Mutating a minibinder against a DUF600 family protein

The target is a DUF600 family protein from Alphaproteobacteria, or possibly one domain of it: MTFDKVRADALIVEIGRMIAADPSYVSRDWIGAALVIEVAPRRRMYGFVYLADGDWEAETPGDFEIIEKAETLSDIMAVEDKRWTRCLVQLTQPGPELKIQFDYGSEDWNVSPSNHVEMVDKLRP

The starting design is a 77-residue minibinder: MKLEILIDDGKRIILDVSDDIDKDFEKFLEVLENGGDNEPYDFIKVSPLTDVSADIKAKSKDGDIKKIHLKWGDDIQ

Folding the sequences together gives this model.
Amino acid sequence: MTFDKVRADALIVEIGRMIAADPSYVSRDWIGAALVIEVAPRRRMYGFVYLADGDWEAETPGDFEIIEKAETLSDIMAVEDKRWTRCLVQLTQPGPELKIQFDYGSEDWNVSPSNHVEMVDKLRP
Amino acid sequence: MKLEILIDDGKRIILDVSDDIDKDFEKFLEVLENGGDNEPYDFIKVSPLTDVSADIKAKSKDGDIKKIHLKWGDDIQ
């Protein structure tokens, strides 16, 4: 059993476009972005932008629809009882180029007060 | 340790919490998401997040949005 790859790919592209067009990002001279989107059991989003001067800021899109679309993507990609619960979306200028990775339970993408600076480097595209 | 909670309606709440900020943060998010006696806010985004503070924007299923600032410290009044 497989999933609808055409529909999933279209949704991935749409998620990337929504992130890149978000007002939180377009006002900055960003060269990279990383966004962790959790869709189950809870719906949470954490992220970073990487600036042309080498600095970074903790930043997420203002649009909650991105989480909803990621949840739909997880539903589309679910095969039998195997589904991912988190994804990592990374954007790199110019383009921007989009990379997405999915966590079926083995990734260590938790972002917390104590580790947030470490995660800036770990998640850098 | 103290947790200061600032809500966008102007409310300010100060609680005694554990010294484990990661657990305090996770517990706060879970309470917000589960709702308790209130409407659950089950869409969460966090930005910025530091070792002693967090800015949270949360949305309920009915579309209600809250902005919450968390700050941890021993000397909050």

All structures and effects on binding described here come from computer prediction, not laboratory measurement.

With isoleucine in place of Glu26, threonine in place of Ser47 and isoleucine in place of Ala58, how does the binder compare with the starting design? It is predicted to bind far worse. In the original, the binder's Glu26 forms a salt bridge with the target's Arg44, its Ser47 hydrogen-bonds to the backbone of the target's Ala58 and Glu59, and its own Ala58 grazes the target's Phe64. The candidate cannot be placed reliably on the target, and no single mutation can be blamed. The starting design remains the incumbent, the best so far.

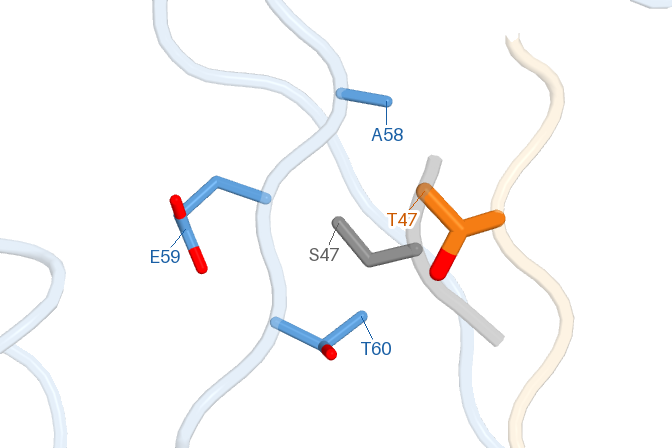
Threonine in place of Ser47 near the target's Ala58, Glu59 and Thr60, with the old side chain gray, the new one orange and target residues blue. In every panel, a dashed line is a polar contact in that particular model; the text follows the consensus of the predictions, so the two can differ.

Suppose we put isoleucine in place of Val46: what happens to binding? It is predicted to improve. This position, on the binder's third strand, keeps its backbone hydrogen bonding with the target's Met45, while the side chain shifts from the target's Tyr46 to Val111. Isoleucine suits a strand much as valine does, and its extra carbon probably reaches further across this nonpolar patch. The candidate becomes the incumbent.

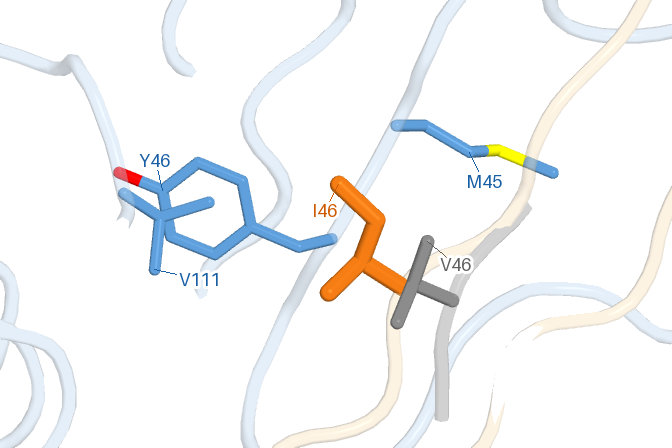
Isoleucine in place of Val46, with the target's Met45, Tyr46 and Val111.

What about serine in place of Leu29, arginine in place of Lys45 and histidine in place of Trp72? Together they sharply impair predicted binding. On the binder's first helix, Ser29 hardly reaches the target's Arg44, which leucine rested against, and the binder's Ile44 loses its packing there too. The binder's Arg45 still lies against the target's Met45 and Phe64, while His72 gives up tryptophan's faint contact with the target's Pro113. Lost hydrophobic bulk may be the cause, but the effects cannot be separated. The incumbent stays.

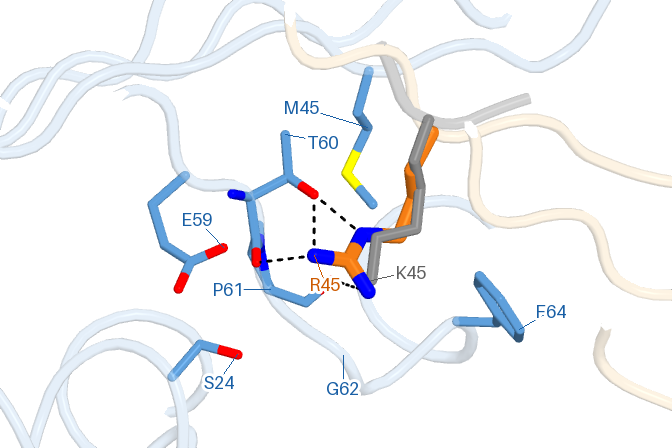
Arginine in place of Lys45, with target residues including Met45, Thr60, Pro61 and Phe64.

Does glutamine in place of Glu33 raise binding? It doesn't; predicted binding is about flat. This helix position trades salt bridges with the target's Arg42 and Arg44 for hydrogen bonds to Arg44 and the backbone of Arg43, and still leans on Arg42. A neutral polar group apparently serves about as well as the charge. Glu33 is retained.

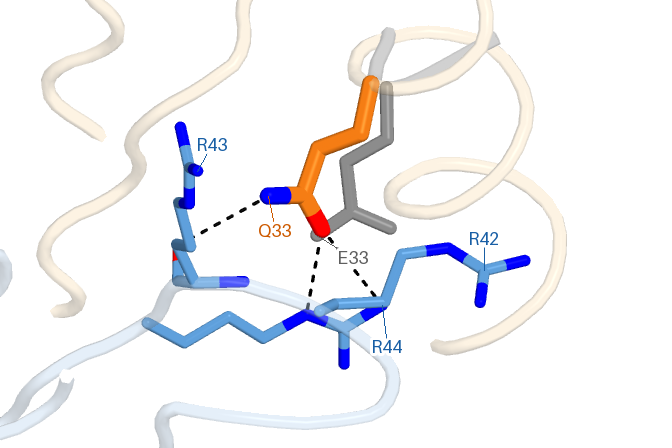
Glutamine in place of Glu33, with the target's Arg42, Arg43 and Arg44.

Does serine in place of Ile44 affect how the binder binds? It seems to: predicted binding weakens greatly. The binder's Ile44 pairs its backbone with the target's Arg43 and Met45 and rests its side chain on Arg44, whereas the candidate has no dependable binding position. Serine has the same backbone groups, so the likely loss is the branched, hydrophobic side chain that steadies the strand. The mutation is dropped.

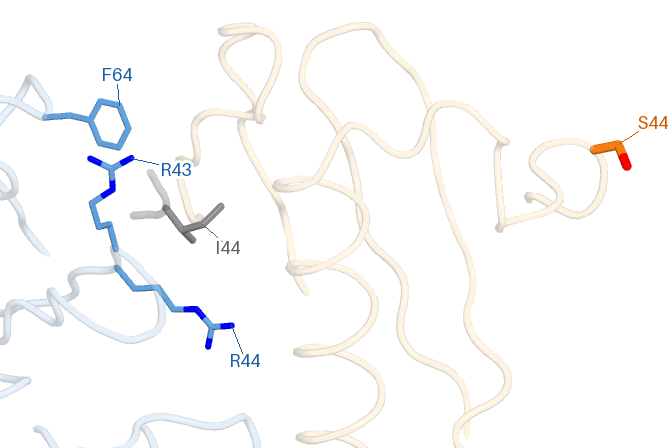
Serine in place of Ile44, overlaid on the earlier design's pose, with the target's Arg43, Arg44 and Phe64.

Is threonine in place of Phe25 likely to make the binder stickier? No, it is expected to be much less sticky. From the first helix, the phenylalanine ring covers the target's Ser112 and Pro113, while threonine reaches only Pro113. The smaller, more polar side chain probably buries less of this surface and may also support the binder's fold less well. Phe25 stays.

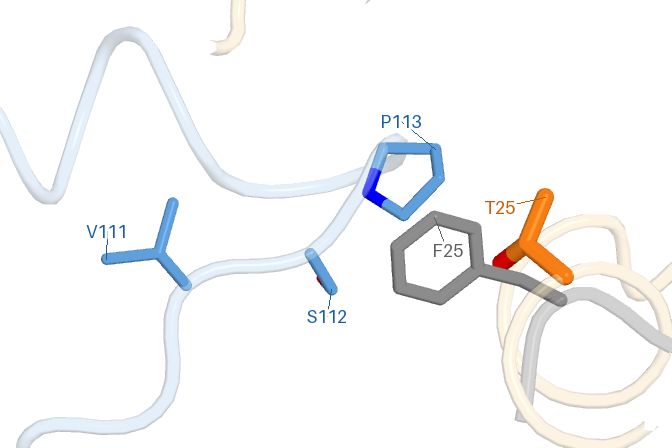
Threonine in place of Phe25, with the target's Val111, Ser112 and Pro113.

With valine in place of Pro48, how does the binder compare with the incumbent? It is predicted to bind better. At this third-strand position, proline packs against the target's His116, and valine adds Ser112 and Pro113. Elsewhere, the binder's Ile46 now meets the target's Arg44, and its Ile65 meets the target's Phe64. Valine favors strand geometry more than proline does, which may help the whole edge settle. This is the new incumbent.

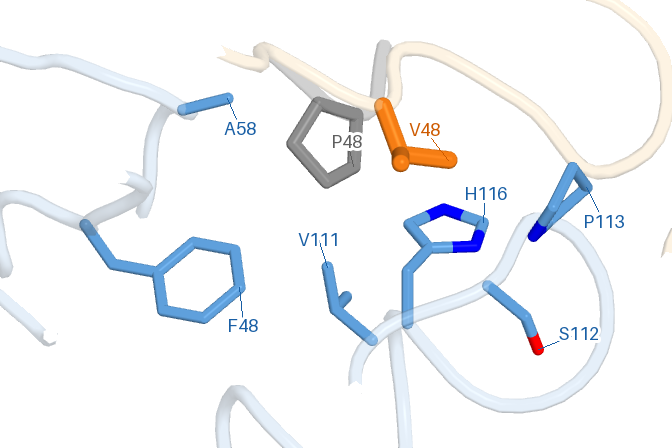
Valine in place of Pro48, with target residues including Val111, Ser112, Pro113 and His116.

Suppose we introduce leucine in place of Glu26: what happens? Predicted binding changes little. The salt bridge from the binder's helix to the target's Arg44 gives way to a glancing contact, and the binder's Ile65 comes off the target's Phe64. The bridge looks dispensable, perhaps because the binder's Glu33 can pair with the same arginine. The incumbent keeps Glu26.

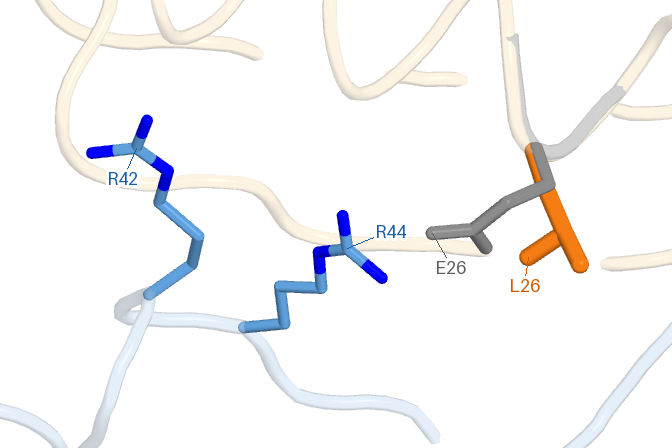
Leucine in place of Glu26, with the target's Arg42 and Arg44.

And serine in place of Val31, glutamine in place of Phe43 and alanine in place of Lys45? The combination improves predicted binding. Binder position 31 has no lasting contact with the target either way. On the third strand, Gln43 keeps phenylalanine's packing against the target's Arg43 and Phe64, loses Ile67, and hydrogen-bonds to Glu68 instead of merely lying against it.

The binder's Ala45 gives up lysine's hydrogen bonds to the backbone of the target's Pro61 and Gly62, but nestles against Met45, Thr60 and Phe64. The binder's Lys57 now bonds to that Pro61 backbone, possibly using room that alanine leaves. No one mutation can take the credit, and all three pass into the new incumbent.

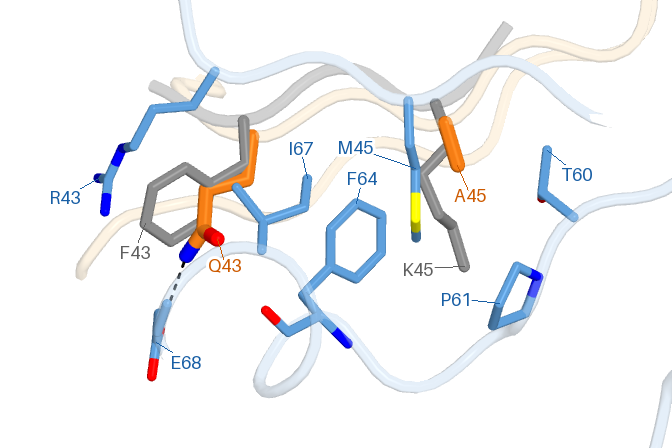
Alanine in place of Lys45 and glutamine in place of Phe43, with target residues including Arg43, Met45, Thr60, Phe64 and Glu68.

Does glutamate in place of Ile44 raise binding? It doesn't; it lowers predicted binding steeply. The binder adopts a different pose, and this position loses its backbone pairing with the target's Arg43 and Met45. An acid might seem a good match for the nearby arginines, but as with serine, the strand appears to need isoleucine's shape and hydrophobicity. Ile44 remains.

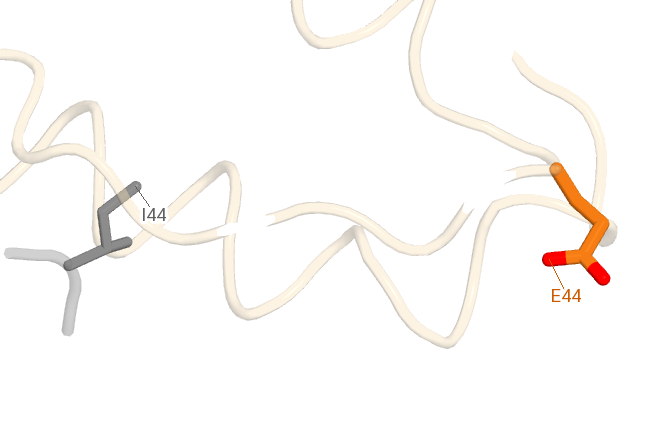
Glutamate in place of Ile44, with the old binder overlaid on the new pose and no target residue near enough to draw.

Does glutamine in place of Thr50 affect binding? It seems to: predicted binding is much weaker. The binder's Thr50 only brushes the target's Pro113 and His116, and glutamine makes no consistent contact. The binder's Ile46 also loses the packing it has in the incumbent against the target's Tyr46. These small changes don't explain so large a drop, though threonine may help keep the third strand in shape. The candidate is set aside.

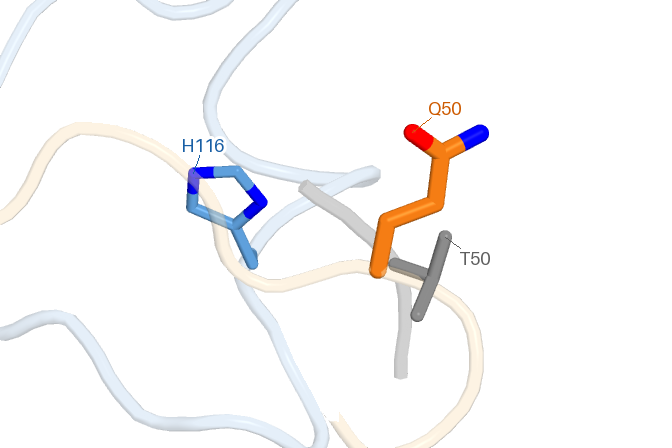
Glutamine in place of Thr50, with the target's His116.

Is methionine in place of Glu30 likely to make the binder stickier? No, predicted binding is about unchanged. This helix position swaps a salt bridge with the target's Arg42 for packing against the same residue. Arginine has a nonpolar stem as well as a charged tip, so the two contacts may be of similar worth. The incumbent stands.

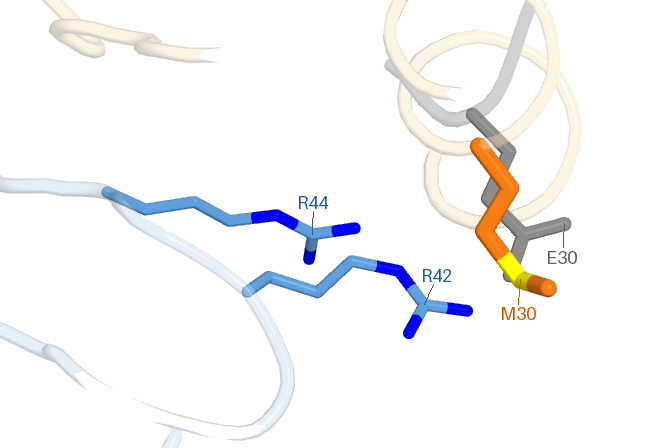
Methionine in place of Glu30, with the target's Arg42 and Arg44.

With lysine in place of Asp22, lysine in place of Ile44 and glycine in place of Ala45, how does the binder compare with the incumbent? It is predicted to bind far worse, with no reliable placement on the target. The mutations remove an aspartate that hydrogen-bonds to the target's Ser112 and Ser114, the isoleucine in the strand pairing, and a methyl group tucked against the target's Met45, Thr60 and Phe64. Earlier candidates make binder position 44 a suspect, but any of the three could contribute. None is kept.

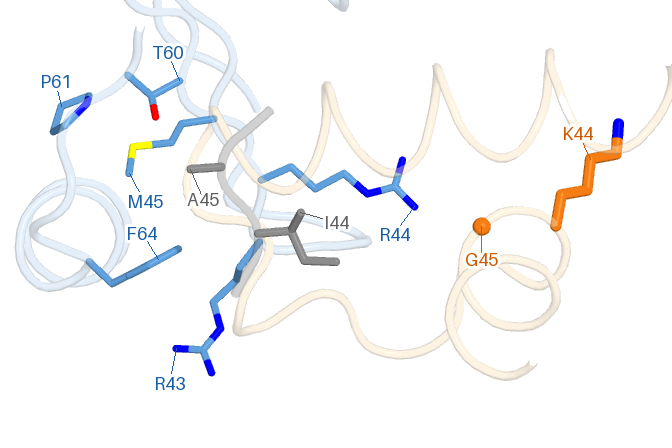
Lysine in place of Ile44 and glycine in place of Ala45, overlaid on the earlier design's pose, with target residues including Arg43, Arg44, Met45 and Phe64.

Suppose we put aspartate in place of Ala45: what happens to binding? It is predicted to weaken. Aspartate keeps contact with the target's Thr60 but loses Met45 and Phe64. The binder's Gln43 moves from the target's Phe64 and Glu68 to Ile67, and its Lys57 lets go of the target's Pro61 backbone. A negative charge so close to the backbone probably fits poorly in this largely nonpolar spot. Ala45 stays.

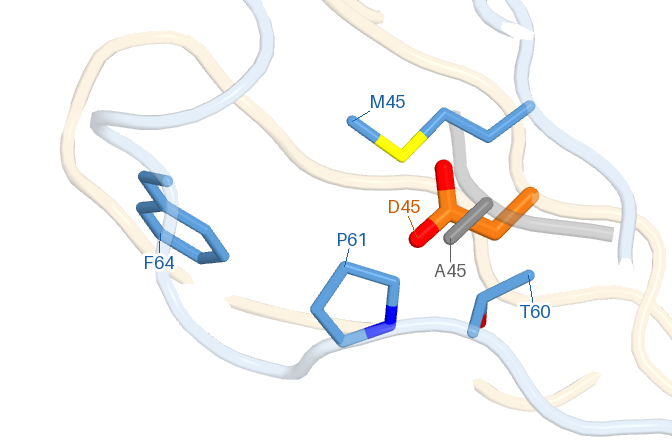
Aspartate in place of Ala45, with the target's Met45, Thr60, Pro61 and Phe64.

What about arginine in place of Lys57? It has little predicted effect. From the binder's fourth strand, both side chains hydrogen-bond to the target's Thr60 and the backbone of Pro61, and both lie against Phe64. Arginine trades a bond to the Thr60 backbone for one to Gly62. Either long, basic residue seems to suit this loop, and Lys57 is kept.

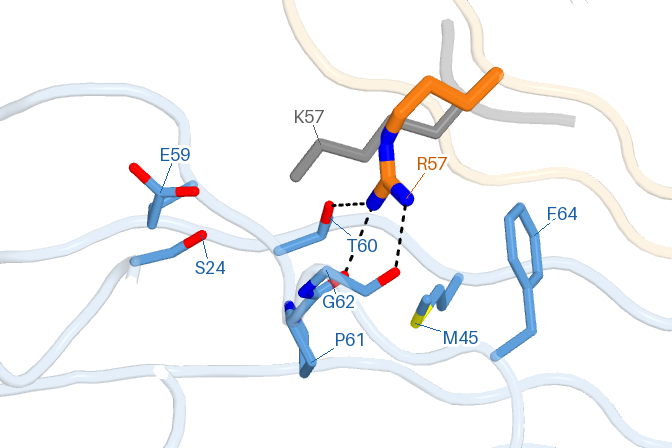
Arginine in place of Lys57, with target residues including Thr60, Pro61, Gly62 and Phe64.

Does aspartate in place of Glu30 raise binding? It doesn't; predicted binding stays roughly level. The shorter acid forms its salt bridge with the target's Arg44 instead of Arg42. Like the methionine result, this suggests a tolerant position on the binder's helix. The incumbent is unchanged.

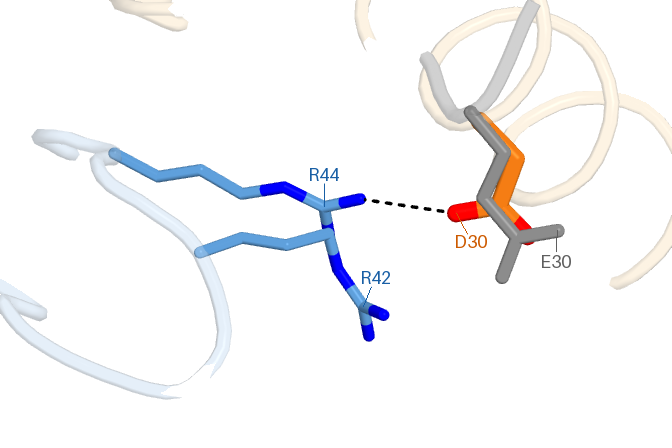
Aspartate in place of Glu30, with the target's Arg42 and Arg44.

The best design overall carries Ser31, Gln43, Ala45, Ile46 and Val48. It is predicted to bind far better than the starting design, and its interface is modelled with confidence. Its sequence is: MKLEILIDDGKRIILDVSDDIDKDFEKFLESLENGGDNEPYDQIAISVLTDVSADIKAKSKDGDIKKIHLKWGDDIQ

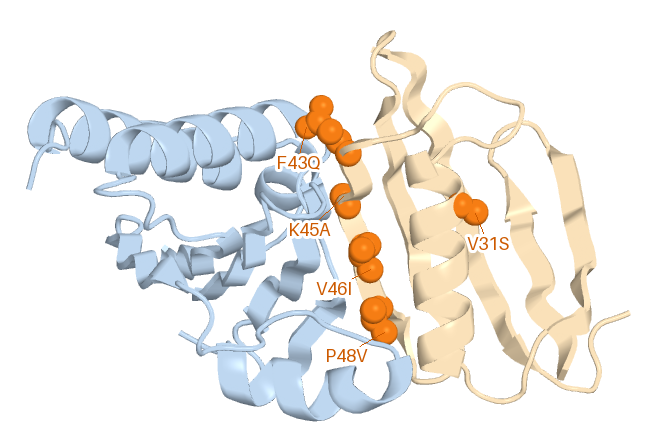
The final complex, with the target pale blue, the binder pale orange and side chains that differ from the start as orange spheres.

For this target, the predictions favor a binder strand that pairs its backbone with the target's Arg43 and Met45. They favor branched hydrophobic residues along it: Ile44 in the pairing, Ile46 against the target's Arg44 and Tyr46, and Val48 against its Val111 to Pro113 and His116. Small, nonpolar Ala45 fits beside the target's Met45 and Phe64, in company with Gln43 bonding to the target's Glu68 and a long basic residue at binder position 57 reaching the target's Thr60 loop.

On the binder's helix, the predictions favor bulky Phe25 over the target's Pro113. Asp22 and Leu29 also contact the target, though neither was changed alone. The acids at binder positions 26, 30 and 33, facing the target's Arg42 and Arg44, each tolerate the single replacements tried. The binder changes to avoid are polar or charged residues at 44, aspartate at 45, threonine at 25 and glutamine in place of Thr50.